Refining a minibinder against an LprI-like protein

The target is a lysozyme inhibitor LprI-like N-terminal domain-containing protein from Betaproteobacteria. The site is a mostly helical surface that mixes aromatic and charged side chains.

Target sequence: MKTTLIRRLFILGLTSHCALALATAAGPKPAPVDCSTTPGTQSALNACAFQDFENATAAYSAAYKTLSQSVGNKQRKLLRQVQTEWIQYRVKACEFEKSGIEGGSAAPMINWQCQARMTRERTAELQRFLDCQEGDLSCVRQPK

Starting binder, a helical protein of 92 residues: VDLKEKFDDILKKLDGNGHKEQLFILKEFKEMFKEMIKQLDERQEEAERRGGGGRRQREREEETEEIADELFFIDMEMEMMAQRVQYKMYQQ

In silico complex, binder last:
């Protein structure tokens, strides 16, 4: 009991310290860009695509967290493994989509539009597991 | 190996370097965290195969899952940070 509690506190303390240090080292966030209208420059279009990707990622993280809390330990481990592979796939898929314009000023926009799109599609897939009804044989959610 | 010393060393390198070096260091962090998650998952699988069902074993399994989930969320944050560094490189 005491050894397990001490390990929990040490690891949680290390991860919290690491997250704070990484946020500090990454520097300040870019200023928000008004993306409700079409920007007039490619630089602004790239910024809006990145902001859209950030927003999609926040929605994805919330859906993942909710689902991971709704399943048992075995399902949670499988979900973590699946999503680890999916993140790598998303990066490679969007590298392929961007390859037709590689080196062009719009390449960042294509990359992050692709990642935002894929992330929202994945988020919708995760939400289906949360919305599945009790008679659905593919429902991984455990009833409370 | 001393994971705290490795973390501190990597963080020092990250804080003092340009964007290309920051991206490389973040990728090294992500690989280390992926390996830690894999090792925790393997330990959980071994514990399940041994079939220990006592309260102490269940508490260790729950702790291992909590740690693995926390490491996964940190890996996601590092992915976002790496992409912010890439964005800053495109602005130059």
């Amino acid at each position: 009991m005491k050894t397990t509690l001490i390990r929990r506190l040490f690891i949680l303390g290390l991860t919290s310290h690491c997250a704070l240090a990484l946020a500090t080292a990454a520097g300040p966030k870019p200023a928000p860009v008004d993306c409700s209208t079409t920007p007039g420059t490619q630089s602004a279009l790239n910024a809006c695509a990145f902001q859209d990707f950030e927003n999609a990622t926040a929605a994805y993280s919330a859906a993942y967290k909710t689902l991971s809390q709704s399943v048992g330990n075995k399902q949670r481990k499988l979900l973590r493994q699946v999503q680890t592979e999916w993140i790598q796939y998303r990066v490679k898929a969007c590298e392929f989509e961007k390859s037709g314009i590689e080196g062009g000023s719009a390449a960042p926009m294509i990359n992050w539009q692709c990642q935002a799109r894929m992330t929202r599609e994945r988020t919708a897939e995760l939400q289906r597991f949360l919305d599945c009804q009790e008679g659905d044989l593919s429902c991984v959610r455990q009833p409370k | 190996v001393d994971l705290k010393e490795k973390f501190d060393d990597i963080l020092k390198k990250l804080d003092g370097n340009g964007h290309k070096e920051q991206l490389f260091i973040l990728k090294e962090f992500k690989e280390m965290f992926k390996e830690m998650i894999k090792q925790l998952d393997e330990r959980q699988e071994e514990a399940e195969r041994r079939g220990g069902g006592g309260r102490r074993q269940r508490e260790r399994e729950e702790e291992t899952e909590e740690i693995a989930d926390e490491l996964f969320f940190i890996d996601m944050e590092m992915e976002m940070m790496a992409q912010r560094v890439q964005y800053k490189m495109y602005q130059q």

All structures and binding outcomes here are computed predictions, not measurements. Each mutant is made from, and compared with, the best binder so far, called the working design. Edits always refer to the binder.

1. Binder Glu63 lies against target Thr4 and Arg8, and binder Met81 against target Leu22 and Ala23. Compare E63M+M81F with the working design: which is predicted to bind more tightly? Neither; they look equivalent, and the edits are dropped. Met63 finds no lasting partner, while Phe81 meets target Gly27. The original contacts seem replaceable.

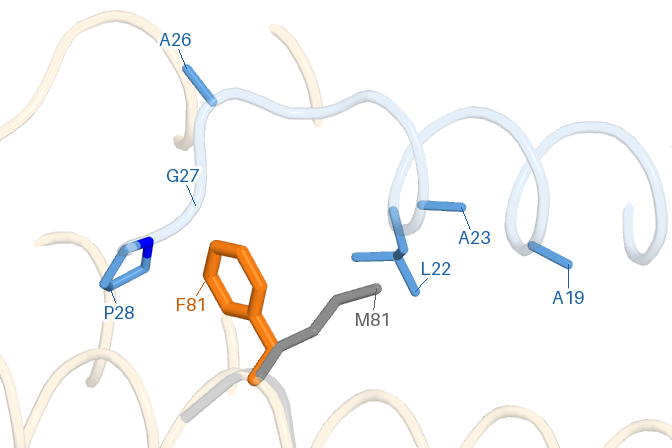
M81F near target Leu22, Ala23 and Gly27, with the old side chain gray, the new one orange and target residues blue. Each close-up shows one of several predicted models, with close polar atoms joined by dashes; only those that persist from model to model count as bonds in the text.

2. Binder Met80 rests on target Phe53, Glu54 and Thr57, and binder Tyr90 on target Pro108 and Trp112. Will M80A+Y90K let the modelled binder engage more strongly? No, about as strongly, so neither edit stays. Ala80 only grazes target Phe53 and Trp112, and Lys90 loses touch. New hydrogen bonds from binder Asp69 to target Tyr64 and Ser68 may offset the lost packing.

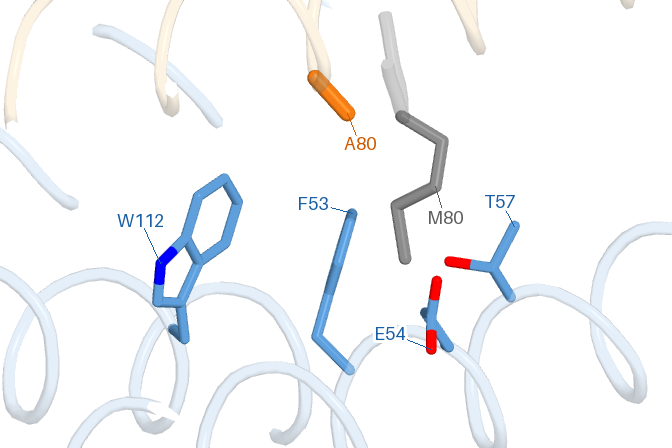
M80A beside target Phe53, Glu54, Thr57 and Trp112.

3. Binder Phe29 touches target Cys18 and Leu22, while binder Glu65 touches target Asn73 and forms a salt bridge with Arg80. Does F29Y+E65K strengthen the predicted hold? No, it stays roughly where it was, and the working design stands. Tyr29 has no settled contact, and Lys65 keeps only target Asn73. In this setting the bridge appears dispensable.

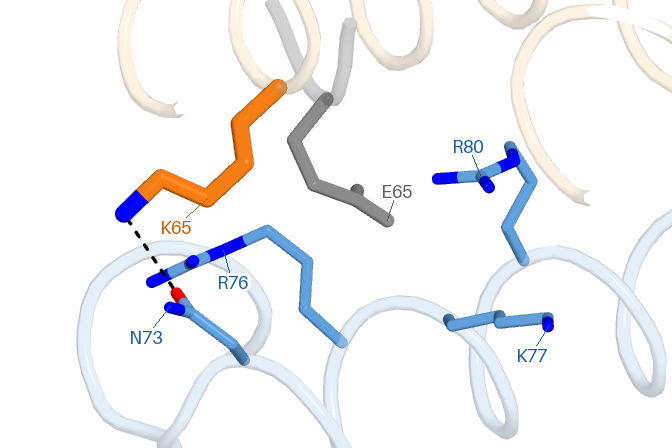
E65K with target Asn73, Arg76, Lys77 and Arg80.

4. Binder Tyr87 sits among target Pro30, Ala47, Phe50 and Trp112, with binder Tyr90 against target Pro108 and Trp112. Which should bind more tightly, Y87H+Y90E or the working design? The predictions are level, so the edits are set aside. His87 keeps its partners except Pro30, and Glu90 retains Pro108. Histidine's flat ring plausibly does much of tyrosine's job.

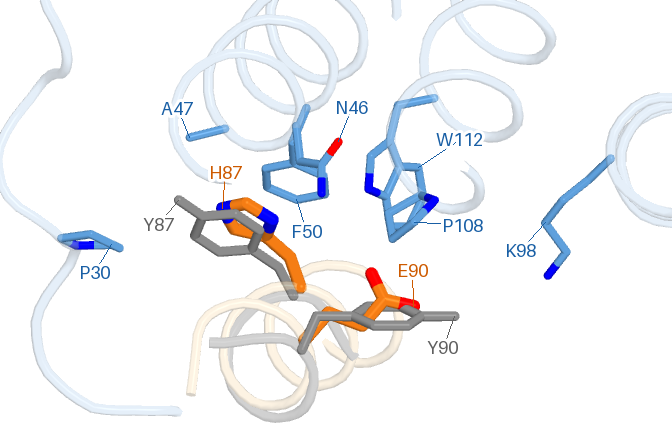
Y87H+Y90E with target Ala47, Phe50, Pro108 and Trp112.

5. Ile37, in the binder's second helix, brushes target Arg80, and Phe73, in its third, leans on target Tyr64 and Lys65. Will I37R+F73E let the binder engage more strongly? Yes, the prediction is stronger, and this becomes the working design. Arg37 skims target Thr84, Glu73 has no regular partner, and binder Met76 now reaches target Tyr64. An acid may suit this basic neighborhood, but salt bridges are lost elsewhere. The contacts leave the gain unexplained, and neither edit can be credited alone.

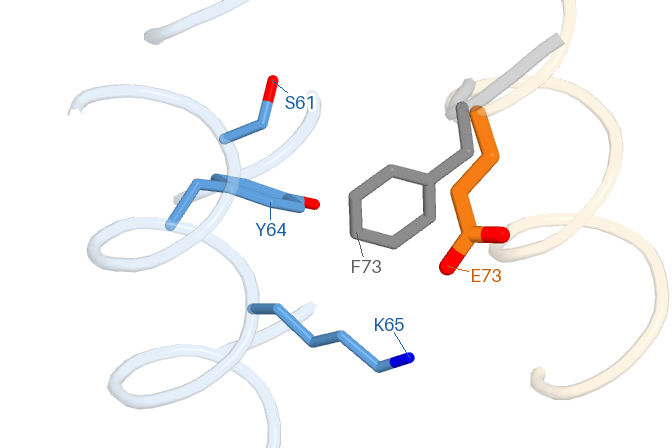
F73E near target Ser61, Tyr64 and Lys65.

6. Binder Glu77 makes only glancing contact with target Ala19. Does E77G strengthen the computed hold? No, it is about the same, and Glu77 stays. Glycine makes no persistent contact, and the binder shifts on the target. Glycine usually destabilizes helices, yet no cost shows, and the glutamate probably contributes little.

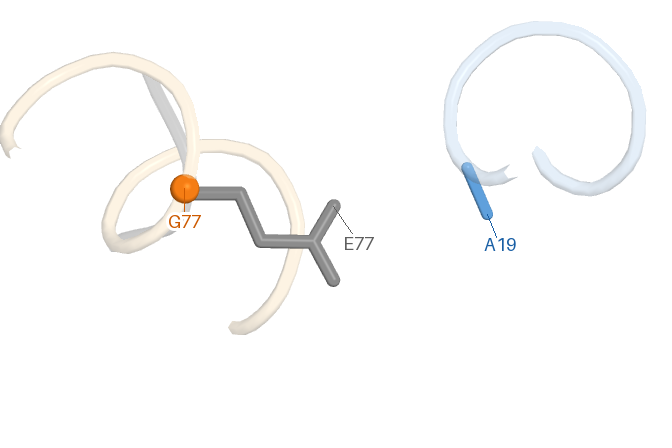
E77G beside target Ala19.

7. Binder Glu62 grazes target Asn73, while binder Phe72 nestles among target Tyr64, Arg80, Gln83, Thr84 and Ile87. Compare E62R+F72A with the working design: which has the tighter predicted binding? Neither, so both edits are left behind. Arg62 finds no stable partner. Ala72 still touches target Arg80 and forms a backbone hydrogen bond with target Gln83. New polar links, binder Asp41 to target Arg80 and binder Asp75 to target Thr84, may compensate for the missing ring.

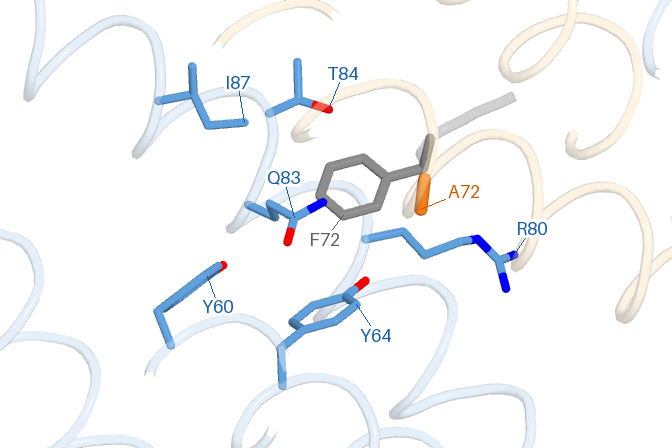
F72A among target Tyr64, Arg80, Gln83, Thr84 and Ile87.

8. Binder Glu70 contacts target Leu12 and hydrogen-bonds to Thr15. Will E70V make the modelled binder engage more strongly? No, about as strongly, and Glu70 is retained. The binder repositions, with Val70 just reaching target Thr15. Valine's side chain cannot hydrogen-bond, so that bond was probably worth little.

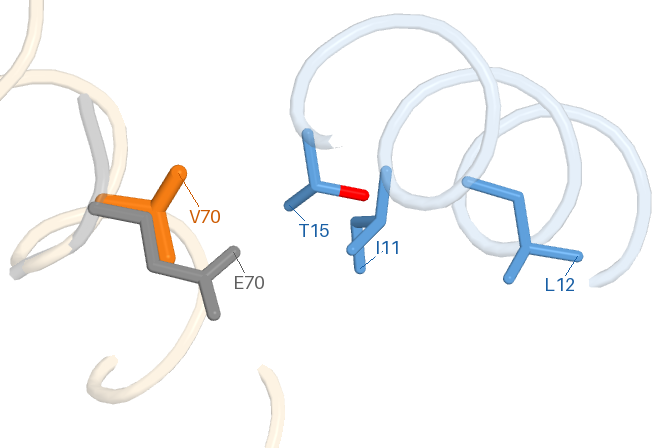
E70V with target Ile11, Leu12 and Thr15.

9. Binder Leu3 has no consistent partner, and binder Met76 rests on target Tyr64. Does L3M+M76F strengthen predicted binding? No, it stays roughly level, and the pair is discarded. Met3 reaches target Phe10 and Leu14, and Phe76 moves to target Thr57 and Tyr60. Losses elsewhere, including the bridge from binder Glu45 to target Lys77, may cancel the added packing.

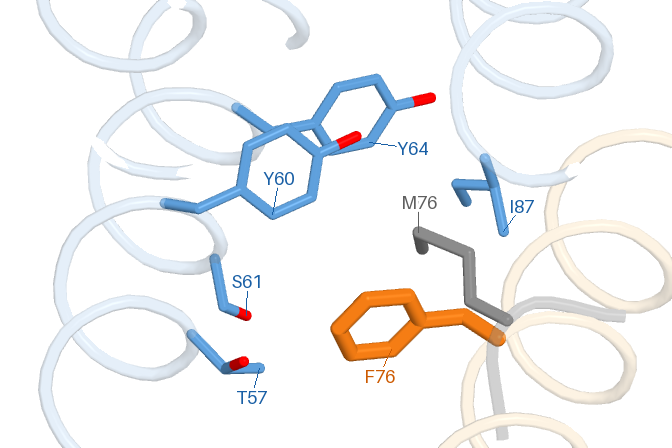
M76F near target Thr57, Tyr60 and Tyr64.

10. Asn17, in a binder loop, makes no lasting contact with the target. Which is expected to bind more tightly, N17F or the working design? The N17F mutant, which takes over as the working design. Phe17 settles against target His17, and in the shifted pose binder Ile10 meets target Leu14 and binder Glu73 bridges to target Lys65. The ring likely offers a packing surface that asparagine lacks, though the repositioning may also contribute.

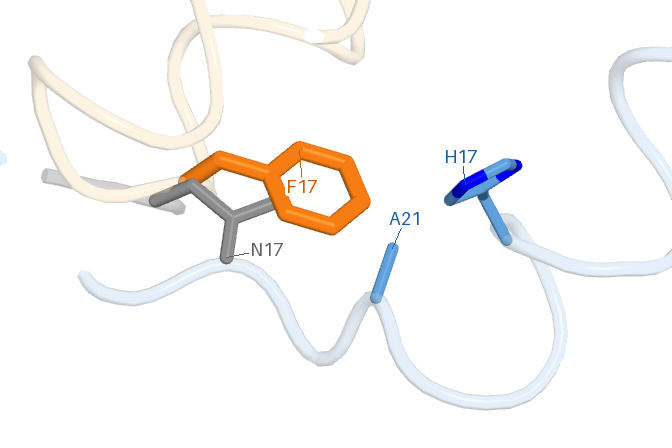
N17F with target His17 and Ala21, the old binder overlaid on the new pose.

11. Binder Asp15 has no regular target contact, and binder Glu45 pairs with target Lys77. Will D15K+E45D let the binder engage more strongly? Yes, according to the prediction, and both edits join the working design. Lys15 remains unpartnered, the shorter Asp45 preserves the bridge, and binder Glu65 gains one to target Arg76. Better charge pairing may be the reason, but the effect looks indirect and cannot be assigned to either edit.

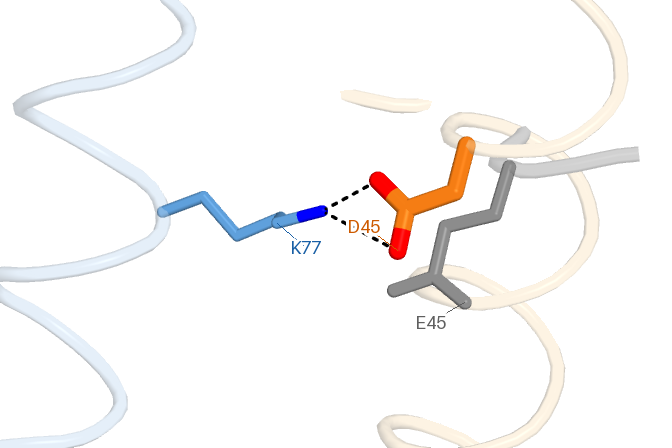
E45D beside target Lys77.

12. Binder Glu65 now touches target Asn73 and bridges to Arg76 and Arg80. Does E65D strengthen the modelled hold? No, it stays much the same, so Glu65 remains. Asp65 reproduces those interactions, which suggests that the flexible arginines accommodate an acid of either length.

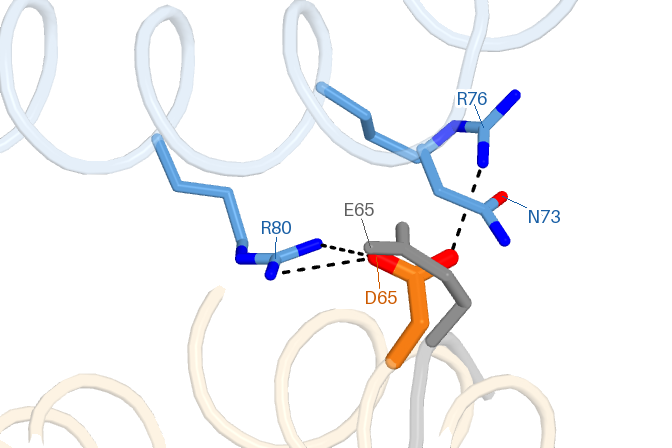
E65D with target Asn73, Arg76 and Arg80.

13. Binder Glu65 pairs with target Arg76 and Arg80, while binder Arg84 lies on target Phe50 and bridges to Glu54. Compare E65K+R84K with the working design: which is predicted to bind more tightly? The working design, by a wide margin, and it stays. The pose changes, Lys65 puts a positive charge beside target Arg76, and Lys84 keeps target Phe50 but loses Glu54. Repulsion and lost bridges probably both hurt. E65K was tolerated in mutant 3, but with a different companion edit and before the Arg76 bridge existed.

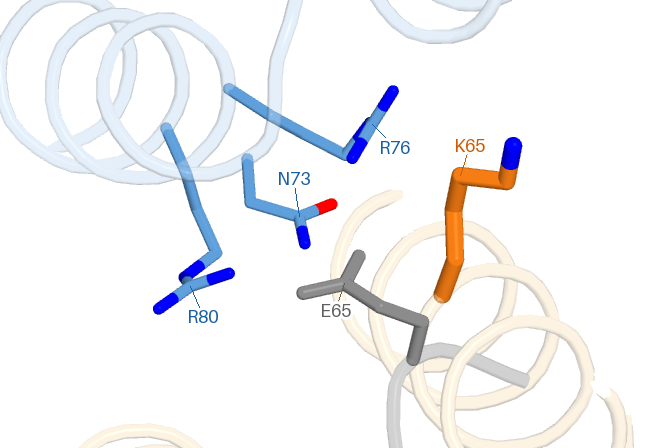
E65K near target Asn73, Arg76 and Arg80.

14. Binder Glu79 lies against target Ile87, and binder Glu65 holds the same target arginines. Will E65K+E79T give stronger computed engagement? No, weaker, and the edits are rejected. Lys65 hydrogen-bonds to target Asn73 and touches Arg76 but cannot form the bridges, while Thr79 only brushes target Val91. As the binder moves, its Gln83 loses target Phe53 and Trp112. Either the charge reversal or the shorter side chain at 79 could be responsible.

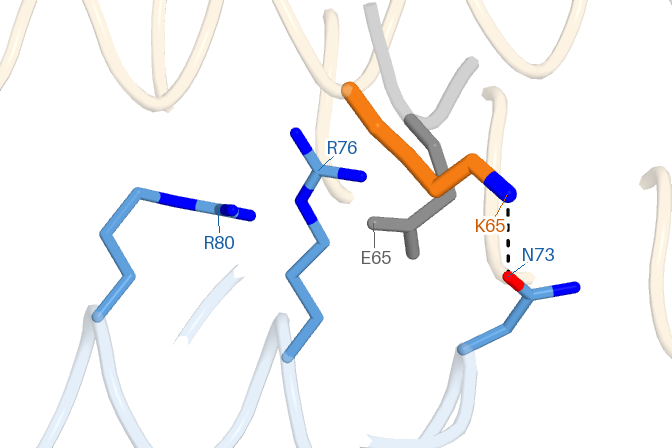
E65K alongside target Asn73, Arg76 and Arg80.

15. Binder Arg84 combines packing against target Phe50 with a salt bridge to Glu54. Does R84V strengthen the predicted hold? No, it becomes far weaker, so Arg84 is kept. Val84 touches target Phe50 and Trp112, but the bridge is gone and the binder sits differently. This lone edit ties the loss to position 84, where nonpolar contact apparently cannot replace arginine's reach and charge.

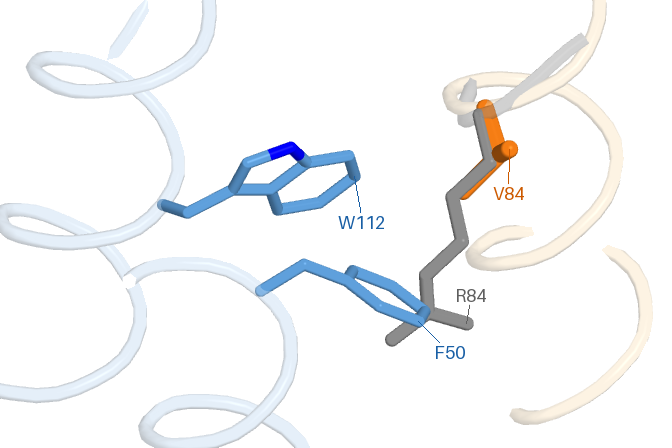
R84V with target Phe50 and Trp112, the old binder overlaid on the new pose.

16. Binder Glu79 contacts target Ile87, and binder Tyr87 contacts target Ala47, Phe50 and Trp112. Between E79D+Y87H and the working design, which is modelled as the tighter binder? The working design, which carries on. In an altered pose, Asp79 trades target Ile87 for a bridge to Arg90, His87 loses target Trp112, and binder Gln83 loses its hydrogen bond to that tryptophan. Since Y87H was tolerated in mutant 4, shortening residue 79 is a suspect, though it is not tested alone.

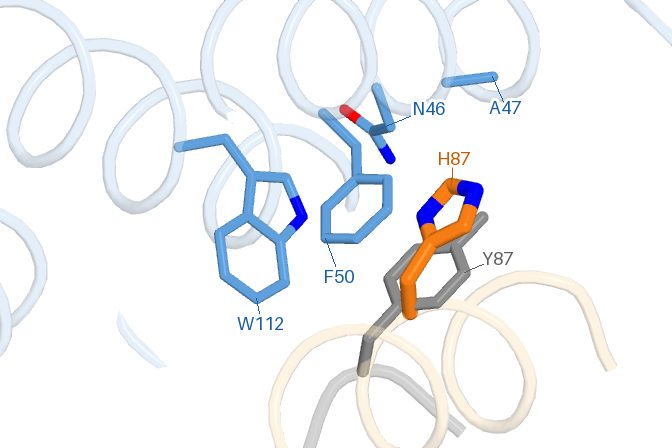
Y87H among target Asn46, Ala47, Phe50 and Trp112.

17. Binder Phe72 sits against target Tyr64, Arg80 and Gln83, and binder Arg84 engages target Phe50 and Glu54. Will F72Y+R84Q let the binder engage more strongly? No, far less strongly in the prediction, and neither edit is kept. The binder shifts, and Tyr72 adds target Ile87 and a hydrogen bond to Tyr60. Neutral Gln84 keeps target Phe50 but cannot form the salt bridge, the likelier cause given the R84V result.

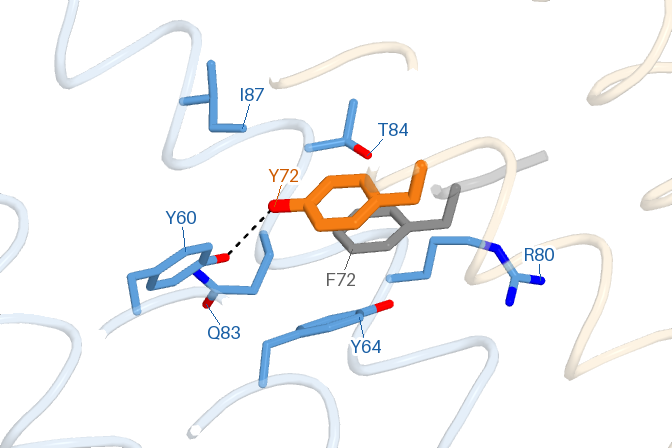
F72Y with target Tyr60, Tyr64, Arg80, Gln83 and Ile87.

18. Binder Glu65 bridges to target Arg76 and Arg80, and binder Phe72 covers target Tyr64, Arg80 and Gln83. Does E65R+F72E strengthen the expected hold? No, it gets much weaker, and the working design is unchanged. The mutant cannot be placed reliably on the target, so its contacts offer no explanation. Plausibly Arg65 is repelled by the target's arginines while Glu72 brings charge to a spot suited to nonpolar packing.

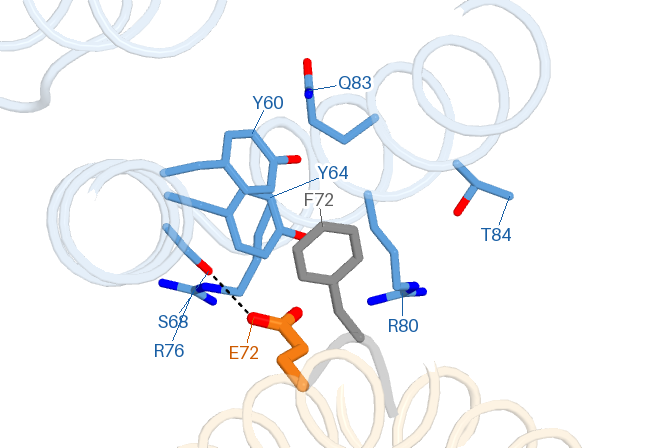
F72E near target Tyr64, Arg76, Arg80 and Gln83.

The best design overall is mutant 11, which carries D15K+N17F+I37R+E45D+F73E. It is predicted to bind far better than the starting binder, and its interface is modelled with confidence.

Final sequence: VDLKEKFDDILKKLKGFGHKEQLFILKEFKEMFKEMRKQLDERQDEAERRGGGGRRQREREEETEEIADELFEIDMEMEMMAQRVQYKMYQQ

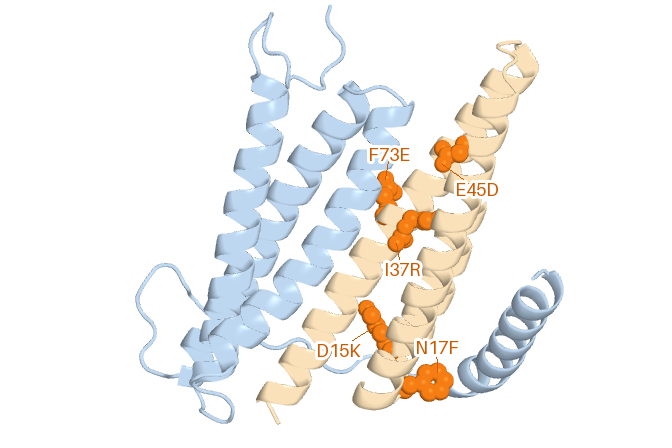
The final complex, with the target pale blue, the binder pale orange and side chains that differ from the start as orange spheres.

The predictions favor an interface carried by the binder's third helix. The clearest preference is for arginine at 84, lying on target Phe50 and pairing with Glu54. Around it, binder Met80, Gln83, Gln86, Tyr87 and Tyr90 cover the target's aromatic patch of Phe50, Phe53 and Trp112, although positions 80 and 90 tolerated change. Binder Phe72 and Glu79 supply packing along the middle of the helix, and alanine at 72 was also tolerated in a paired edit.

Opposite target Arg76, Lys77 and Arg80, the favored design presents acids: Asp41 and Asp45 from the second helix, Asp69, and glutamate or aspartate at 65. The predictions also favor phenylalanine at loop position 17, and I37R+F73E and D15K+E45D as pairs. They argue against replacing binder Arg84, even with lysine. Less firmly, because the evidence comes from combined edits, they discourage a positive charge at 65 in the refined binder, a charge at 72 and a shorter side chain at 79.